Antibody variants against a bacterial single-stranded DNA-binding protein

The target was a bacterial single-stranded DNA-binding protein: MLKITAIGNLTNDVELKMNEATGKPYAILRIASDRRYKDKDGNRLTDFISIKVRGPLAERCAAFAWKGCKLAASGDFETITFADEPERQPGFLIKATEVEFLSPRRAEDAASSMPAEGVDELAA

The starting antibody Fv, numbered sequentially along each chain, was: VH: QITLKESGPTLVKPTQTLTLTCTFSGFSLNKIGIFVSWIRQPPGKALEWLASIYSDDSEENNPSLKSRLTVTKDTSKNQVVLTMTNMDPVDTATYYCARMILRPGLGFYLDVWGQGTLVTVSS VL: DIQMTQSPSSLSTSVGDRVTITCRASQGFGFPLAWYQQKPGKAPKLLIYATSRLQSGVASRFSGSGSGTDFTFTISSLQPEDVATYFCQQSFSLPYTFGQGTKLEIK

Backbone model:
Amino acid sequence: MLKITAIGNLTNDVELKMNEATGKPYAILRIASDRRYKDKDGNRLTDFISIKVRGPLAERCAAFAWKGCKLAASGDFETITFADEPERQPGFLIKATEVEFLSPRRAEDAASSMPAEGVDELAA
Amino acid sequence: QITLKESGPTLVKPTQTLTLTCTFSGFSLNKIGIFVSWIRQPPGKALEWLASIYSDDSEENNPSLKSRLTVTKDTSKNQVVLTMTNMDPVDTATYYCARMILRPGLGFYLDVWGQGTLVTVSS
Amino acid sequence: DIQMTQSPSSLSTSVGDRVTITCRASQGFGFPLAWYQQKPGKAPKLLIYATSRLQSGVASRFSGSGSGTDFTFTISSLQPEDVATYFCQQSFSLPYTFGQGTKLEIK
Repeated sequence: MLKITAIGNLTNDVELKMNEATGKPYAILRIASDRRYKDKDGNRLTDFISIKVRGPLAERCAAFAWKGCKLAASGDFETITFADEPERQPGFLIKATEVEFLSPRRAEDAASSMPAEGVDELAA
Repeated sequence: QITLKESGPTLVKPTQTLTLTCTFSGFSLNKIGIFVSWIRQPPGKALEWLASIYSDDSEENNPSLKSRLTVTKDTSKNQVVLTMTNMDPVDTATYYCARMILRPGLGFYLDVWGQGTLVTVSS
Repeated sequence: DIQMTQSPSSLSTSVGDRVTITCRASQGFGFPLAWYQQKPGKAPKLLIYATSRLQSGVASRFSGSGSGTDFTFTISSLQPEDVATYFCQQSFSLPYTFGQGTKLEIK
């Protein structure tokens, strides 16, 4: 059993997907987390990790997260192997059970995120 | 046209279980980002969110009421059912069902509401 | 829980007047703030979502703004059909919470 918590900035807007076999929503998030130290030339050192969210948590991430927002994710740390590339090092992801949204968003910033699936053309 | 309508008993005795049915038309719960929520309003008081049911039949409940609430759906009948156990006179309220939509990056919103049904809890 | 407090609790004014209703959050959450209208004996109706975005089919005299913990709903020129109770609602943190409502009447 491997548990992890990661804090960082989301690299892309959330794309909510449907698992075709189960009909359940999911999303793959990717966050950037800067290290506390720089390299010898003064350049920023950044780690990237993928986060899988499912069900209502995925829908909340789609609703409340955007590119560049800060979030914390907690869950199971899982390795990914690549059968067709046996020399490749294993990848990683967090299978998240919890996400905390750490960035408040101004109304003007929210307005710029208009078009997406789930928008209803409700007319009275 | 999108509509929702609440139905069920209008009078319930203390300790009994309340069952309310939301019957809707004009949309499907089989789509991503479309949900049903239950909200109540005690006479003269603020609206209170009770629960929401998601596309995968999972639910989120108001933590103060979580042990008393169950929400289920029947997509073949376009119905969502709220069950609330151990009713008490303080639970007297108008109960609404509403459609909740996900607006990506903007949140969740209750864009169409039912008319509501008054439920009185008394001996 | 995030508590939403509306002001005023009731308001009586004249047709054509500018109406302003405020909503204050007990803690900041950004932008997932909605405004609803409920006319007597009718279902609530969504007017404004994401603090400032007008719902489709809603008259342009309605508007919203806000930052931090303070949010404002405005009717630029009150019409007779605007007699209703108005509610704010945050949809960021569970449980979702509503303001207590503002009853708007015409003198």

All structures and outcomes here were computed, and none was tested experimentally.

Round 1 paired heavy I32D with heavy I101Q. I32 had rested against target L16, K17 and M18, while I101 only grazed target D120. Predicted binding deteriorated sharply, and the starting design remained the template. The variant could not be placed reliably on the target. A charge beside leucine and methionine may have been costly, but the two replacements were not separated.

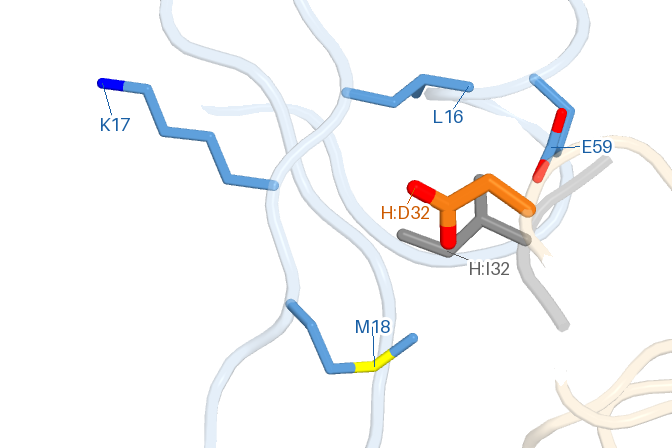
Heavy I32D is shown with the old side chain gray, the new one orange, and target L16, K17, M18 and E59 blue. Each close-up shows one of several predicted models, with close polar atoms joined by dashes; the description keeps to bonds found in a majority of the models.

Round 2 made heavy F108R, where the phenylalanine had lain against target E59, R60, A63 and F64. The replacement was expected to weaken the complex greatly and was dropped. No dependable structure emerged, though arginine plausibly suited neither the nonpolar surface nor the positive charge of target R60.

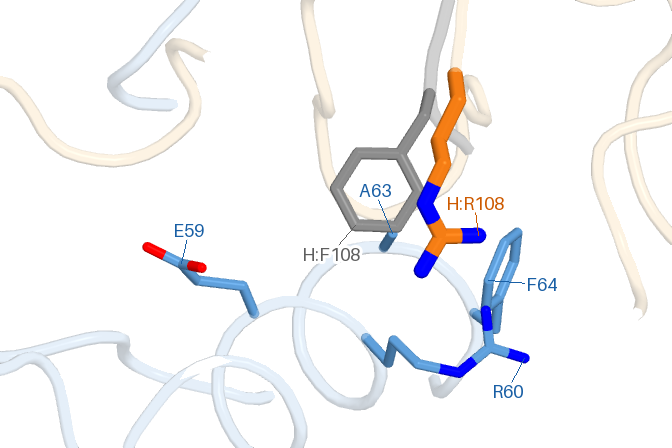
Heavy F108R is overlaid on the template's pose beside target E59, R60, A63 and F64.

Round 3 introduced heavy G105R. The glycine backbone had hydrogen-bonded to target R105 and to the backbones of target A62 and A63. With arginine installed, the antibody was predicted to be a superior binder and became the template. The new residue kept the bonds to A62 and A63, leaned on target W66 and hydrogen-bonded to the backbone of target M114. Heavy R103 also gained a salt bridge to target D120. The long side chain probably helped by reaching additional surface while its backbone stayed anchored.

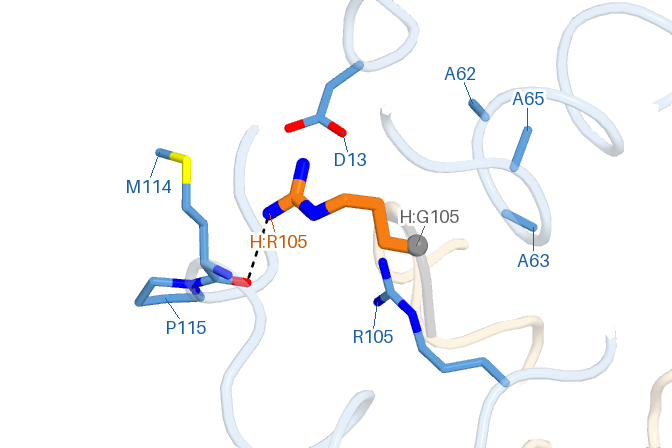
Heavy G105R is shown with target D13, A62, A63, A65, R105, M114 and P115.

Round 4 tried heavy L102V at a leucine that touched target E59 and A62. Modelled binding deteriorated, so leucine stayed. Valine met target A62 and A63 but lost E59. The shorter side chain apparently fitted this helix less well, despite added contacts from heavy S58 to target P56 and heavy R105 to target D13.

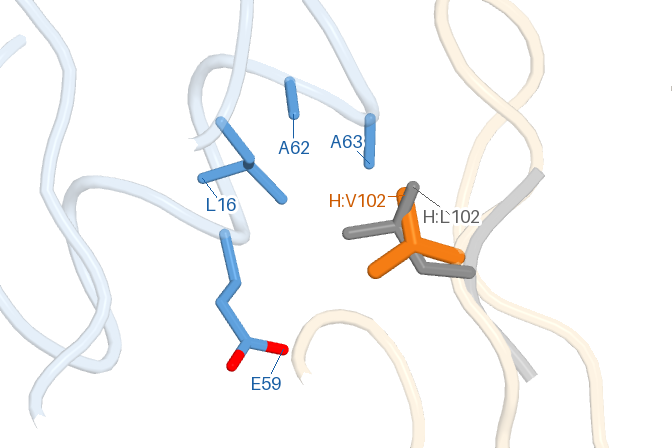
Heavy L102V is shown with target L16, E59, A62 and A63.

Round 5 made light F31I, whose ring had covered target R105, R106, A107 and A110. The replacement was expected to leave the complex about as stable, and the template was unchanged. Isoleucine lost only A110, while heavy S58 gained target P56, suggesting that an aromatic ring was not essential against this loop.

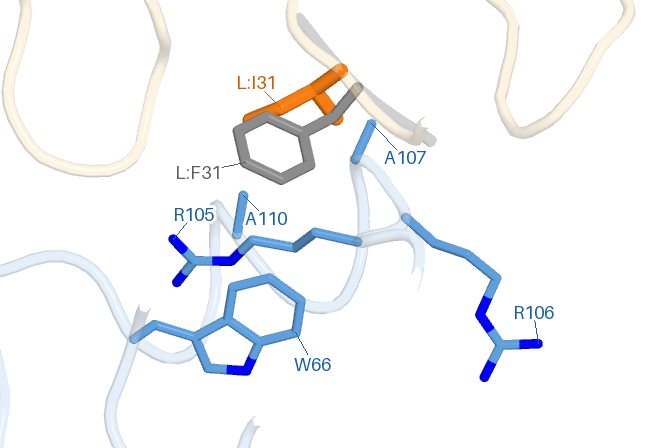
Light F31I is shown with target W66, R105, R106, A107 and A110.

Round 6 combined light P32M and light T51I. The proline had touched target F64, and the threonine had no stable partner. With both installed, the antibody was predicted to be an inferior binder and was set aside. Methionine still met F64 and isoleucine found no partner, while heavy S58 gained target P56 and light F92 gained target R105. These contacts did not explain the decline.

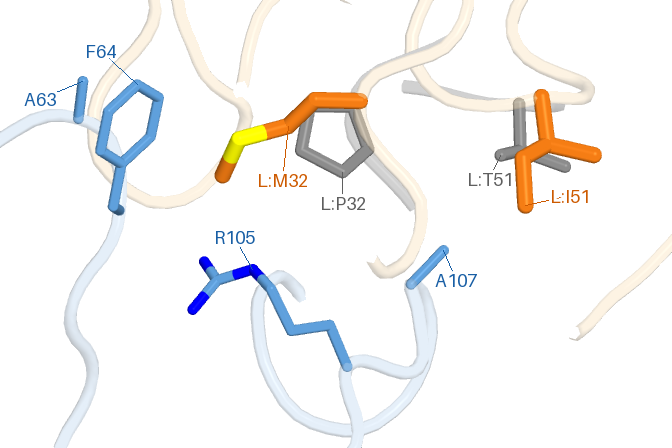
Light P32M and T51I are shown with target A63, F64, R105 and A107.

Round 7 joined heavy I32P to light L33I. Heavy I32 had contacted target L16, K17 and M18, whereas light L33 made no lasting contact. Computed binding deteriorated severely, and neither replacement was kept. The binding geometry was uncertain. Proline may have distorted the heavy-chain loop, although the light-chain change could also have contributed.

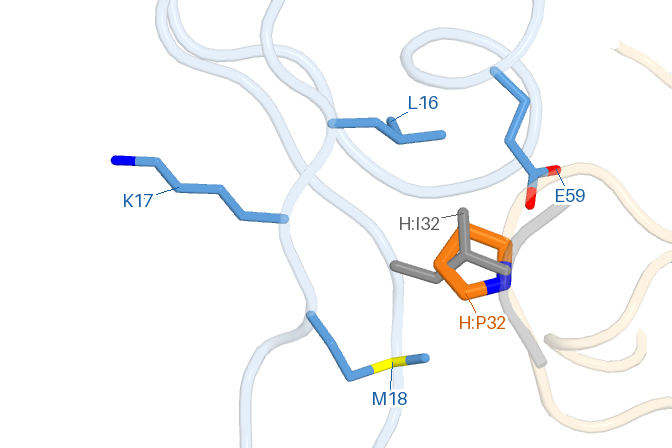
Heavy I32P is overlaid on the template's pose beside target L16, K17, M18 and E59.

Round 8 brought in heavy I101V and light F29D, at positions that had not consistently touched the target. The pair was expected to strengthen the complex and entered the template. Valine remained without a partner, while aspartate met target P104. The antibody shifted, bringing heavy I32 against target E59, the heavy G33 backbone into a hydrogen bond with that glutamate, and heavy S58 against target P56. This repositioning may have supplied the gain, which could not be assigned to either replacement alone.

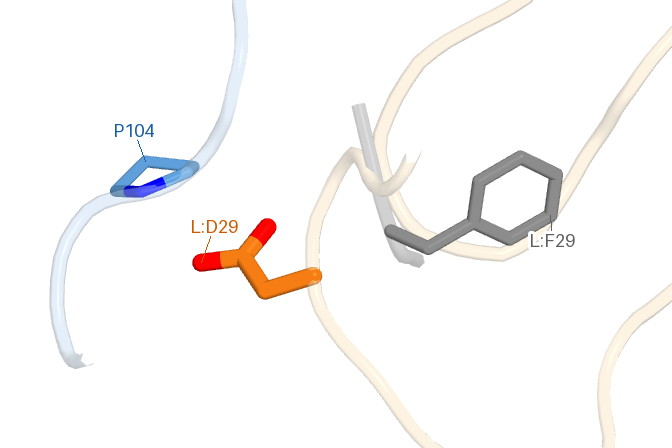
Light F29D is shown with target P104.

Round 9 tested light L54E at a leucine with no persistent target contact. Predicted binding remained comparable, and the template stood. Glutamate likewise found no partner, which probably explained the tolerance, although heavy P104 lost touch with target L122.

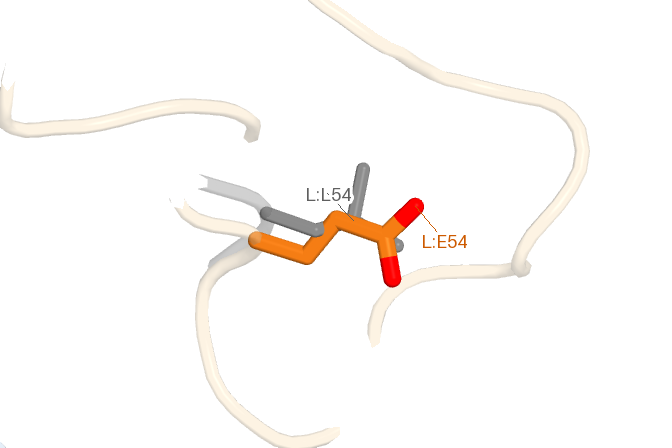
Light L54E is shown with no target residue near enough to draw.

Round 10 made light S52M, where serine had no regular partner on the target. The replacement was expected to leave the complex essentially unchanged and was not retained. Methionine reached target A107 and heavy L102 gained target A63, while heavy P104 lost target L122. These changes may have been minor or offsetting.

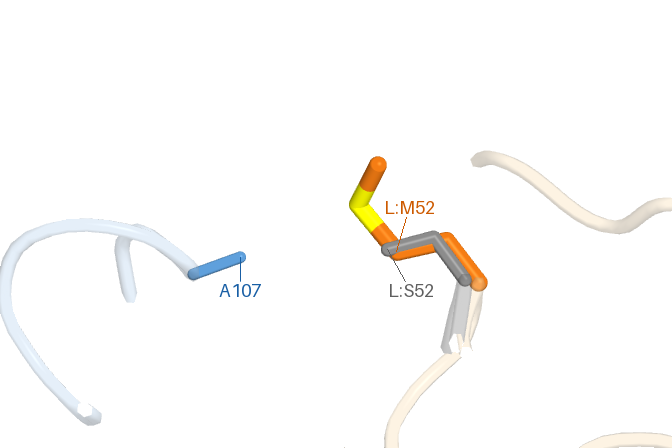
Light S52M is shown with target A107.

Round 11 introduced heavy F35I, whose ring had pressed against target E59. With isoleucine installed, the antibody was predicted to be a superior binder and became the template. Isoleucine only brushed E59, but the pose shifted so that heavy Y54 met that glutamate and the heavy D56 backbone hydrogen-bonded to target K24. Heavy P104 lost target L122. Removing bulk probably let the neighboring loop settle more favorably.

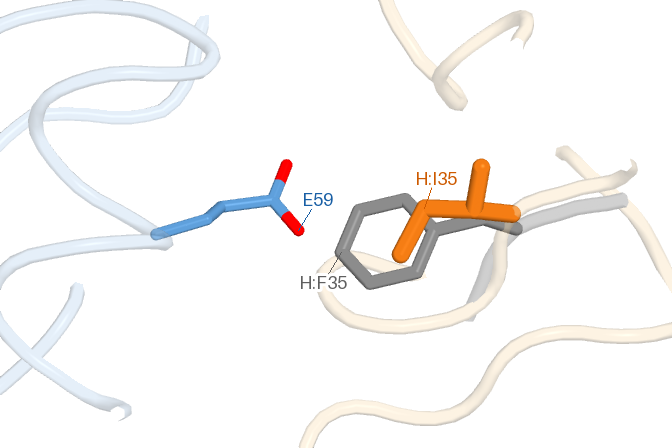
Heavy F35I is shown with target E59.

Round 12 tried heavy L102I, with leucine sitting against target E59 and A62. Modelled binding deteriorated, and leucine was retained. Isoleucine kept E59 but traded A62 for A63. The contacts of heavy I32 and G33 with target E59 disappeared, as did the backbone bond from heavy D56 to target K24. Both isoleucine and valine branch next to the backbone, a shape that seemed to fit poorly here.

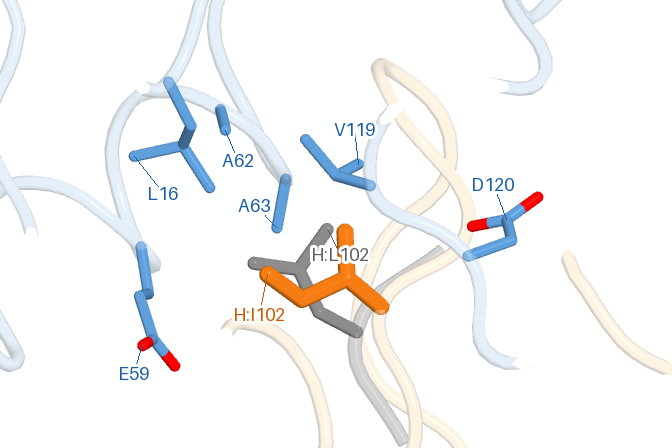
Heavy L102I is shown with target L16, E59, A62, A63, V119 and D120.

Round 13 made heavy I32Q, where isoleucine had nestled among target L16, M18, P25 and E59. The replacement was expected to weaken the complex and was discarded. Glutamine hydrogen-bonded to the L16 backbone and still touched L16, M18 and P25, but lost E59. The new bond probably did not repay the cost of stripping water from an amide in a largely nonpolar patch.

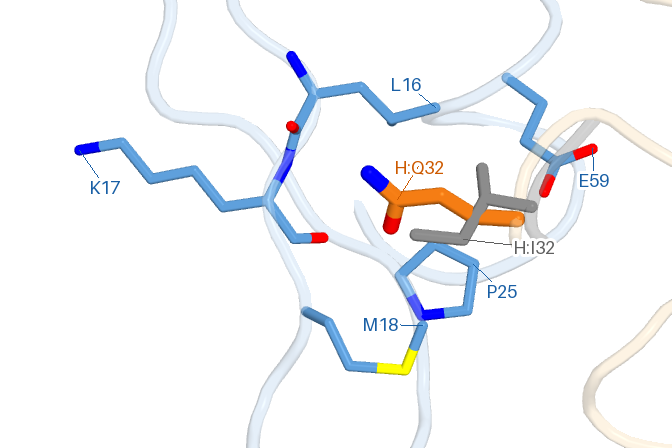
Heavy I32Q is shown with target L16, K17, M18, P25 and E59.

Round 14 tested heavy F108L at the ring spanning target E59, R60, A63 and F64. With leucine installed, the antibody was predicted to be an equivalent binder, and the template kept phenylalanine. Leucine held only A63 and F64, while heavy L102 gained target A63 and heavy D56 lost its backbone bond to target K24. Taken with the arginine result, this suggested that nonpolar coverage mattered more than aromaticity.

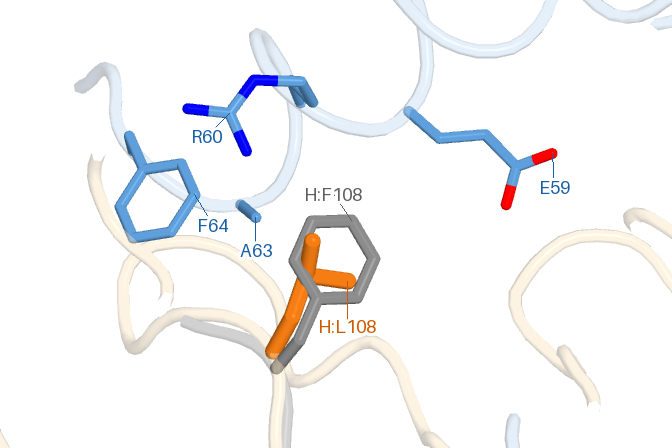
Heavy F108L is shown with target E59, R60, A63 and F64.

The best design carried heavy F35I, I101V and G105R with light F29D, and was predicted to bind far better than the start: VH: QITLKESGPTLVKPTQTLTLTCTFSGFSLNKIGIIVSWIRQPPGKALEWLASIYSDDSEENNPSLKSRLTVTKDTSKNQVVLTMTNMDPVDTATYYCARMVLRPRLGFYLDVWGQGTLVTVSS VL: DIQMTQSPSSLSTSVGDRVTITCRASQGDGFPLAWYQQKPGKAPKLLIYATSRLQSGVASRFSGSGSGTDFTFTISSLQPEDVATYFCQQSFSLPYTFGQGTKLEIK

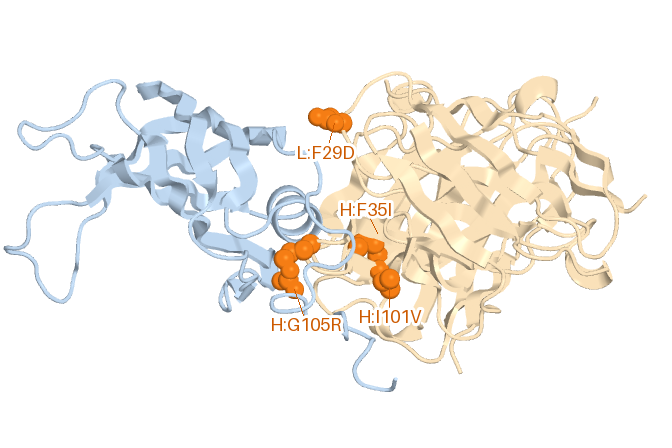
The final complex is shown with the target pale blue, the binder pale orange, and side chains differing from the start as orange spheres.

The predictions favored an interface centered on the target helix around E59 to F64. Heavy residues 105 to 107 held it through backbone hydrogen bonds, with arginine preferred to glycine at 105, where it reached target W66 and formed a salt bridge with target D13. Heavy 102 favored leucine, heavy 108 a large nonpolar side chain, and heavy 35 isoleucine over phenylalanine. Beside the helix, heavy 32 favored isoleucine against target L16, M18 and P25. Light P32 and F92 covered target F64, while light D29 was favored in company with heavy V101.

The predictions argued against glutamine at heavy 32, and less conclusively against aspartate or proline there. They also disfavored arginine at heavy 108, branching next to the backbone at heavy 102, and light P32M combined with T51I.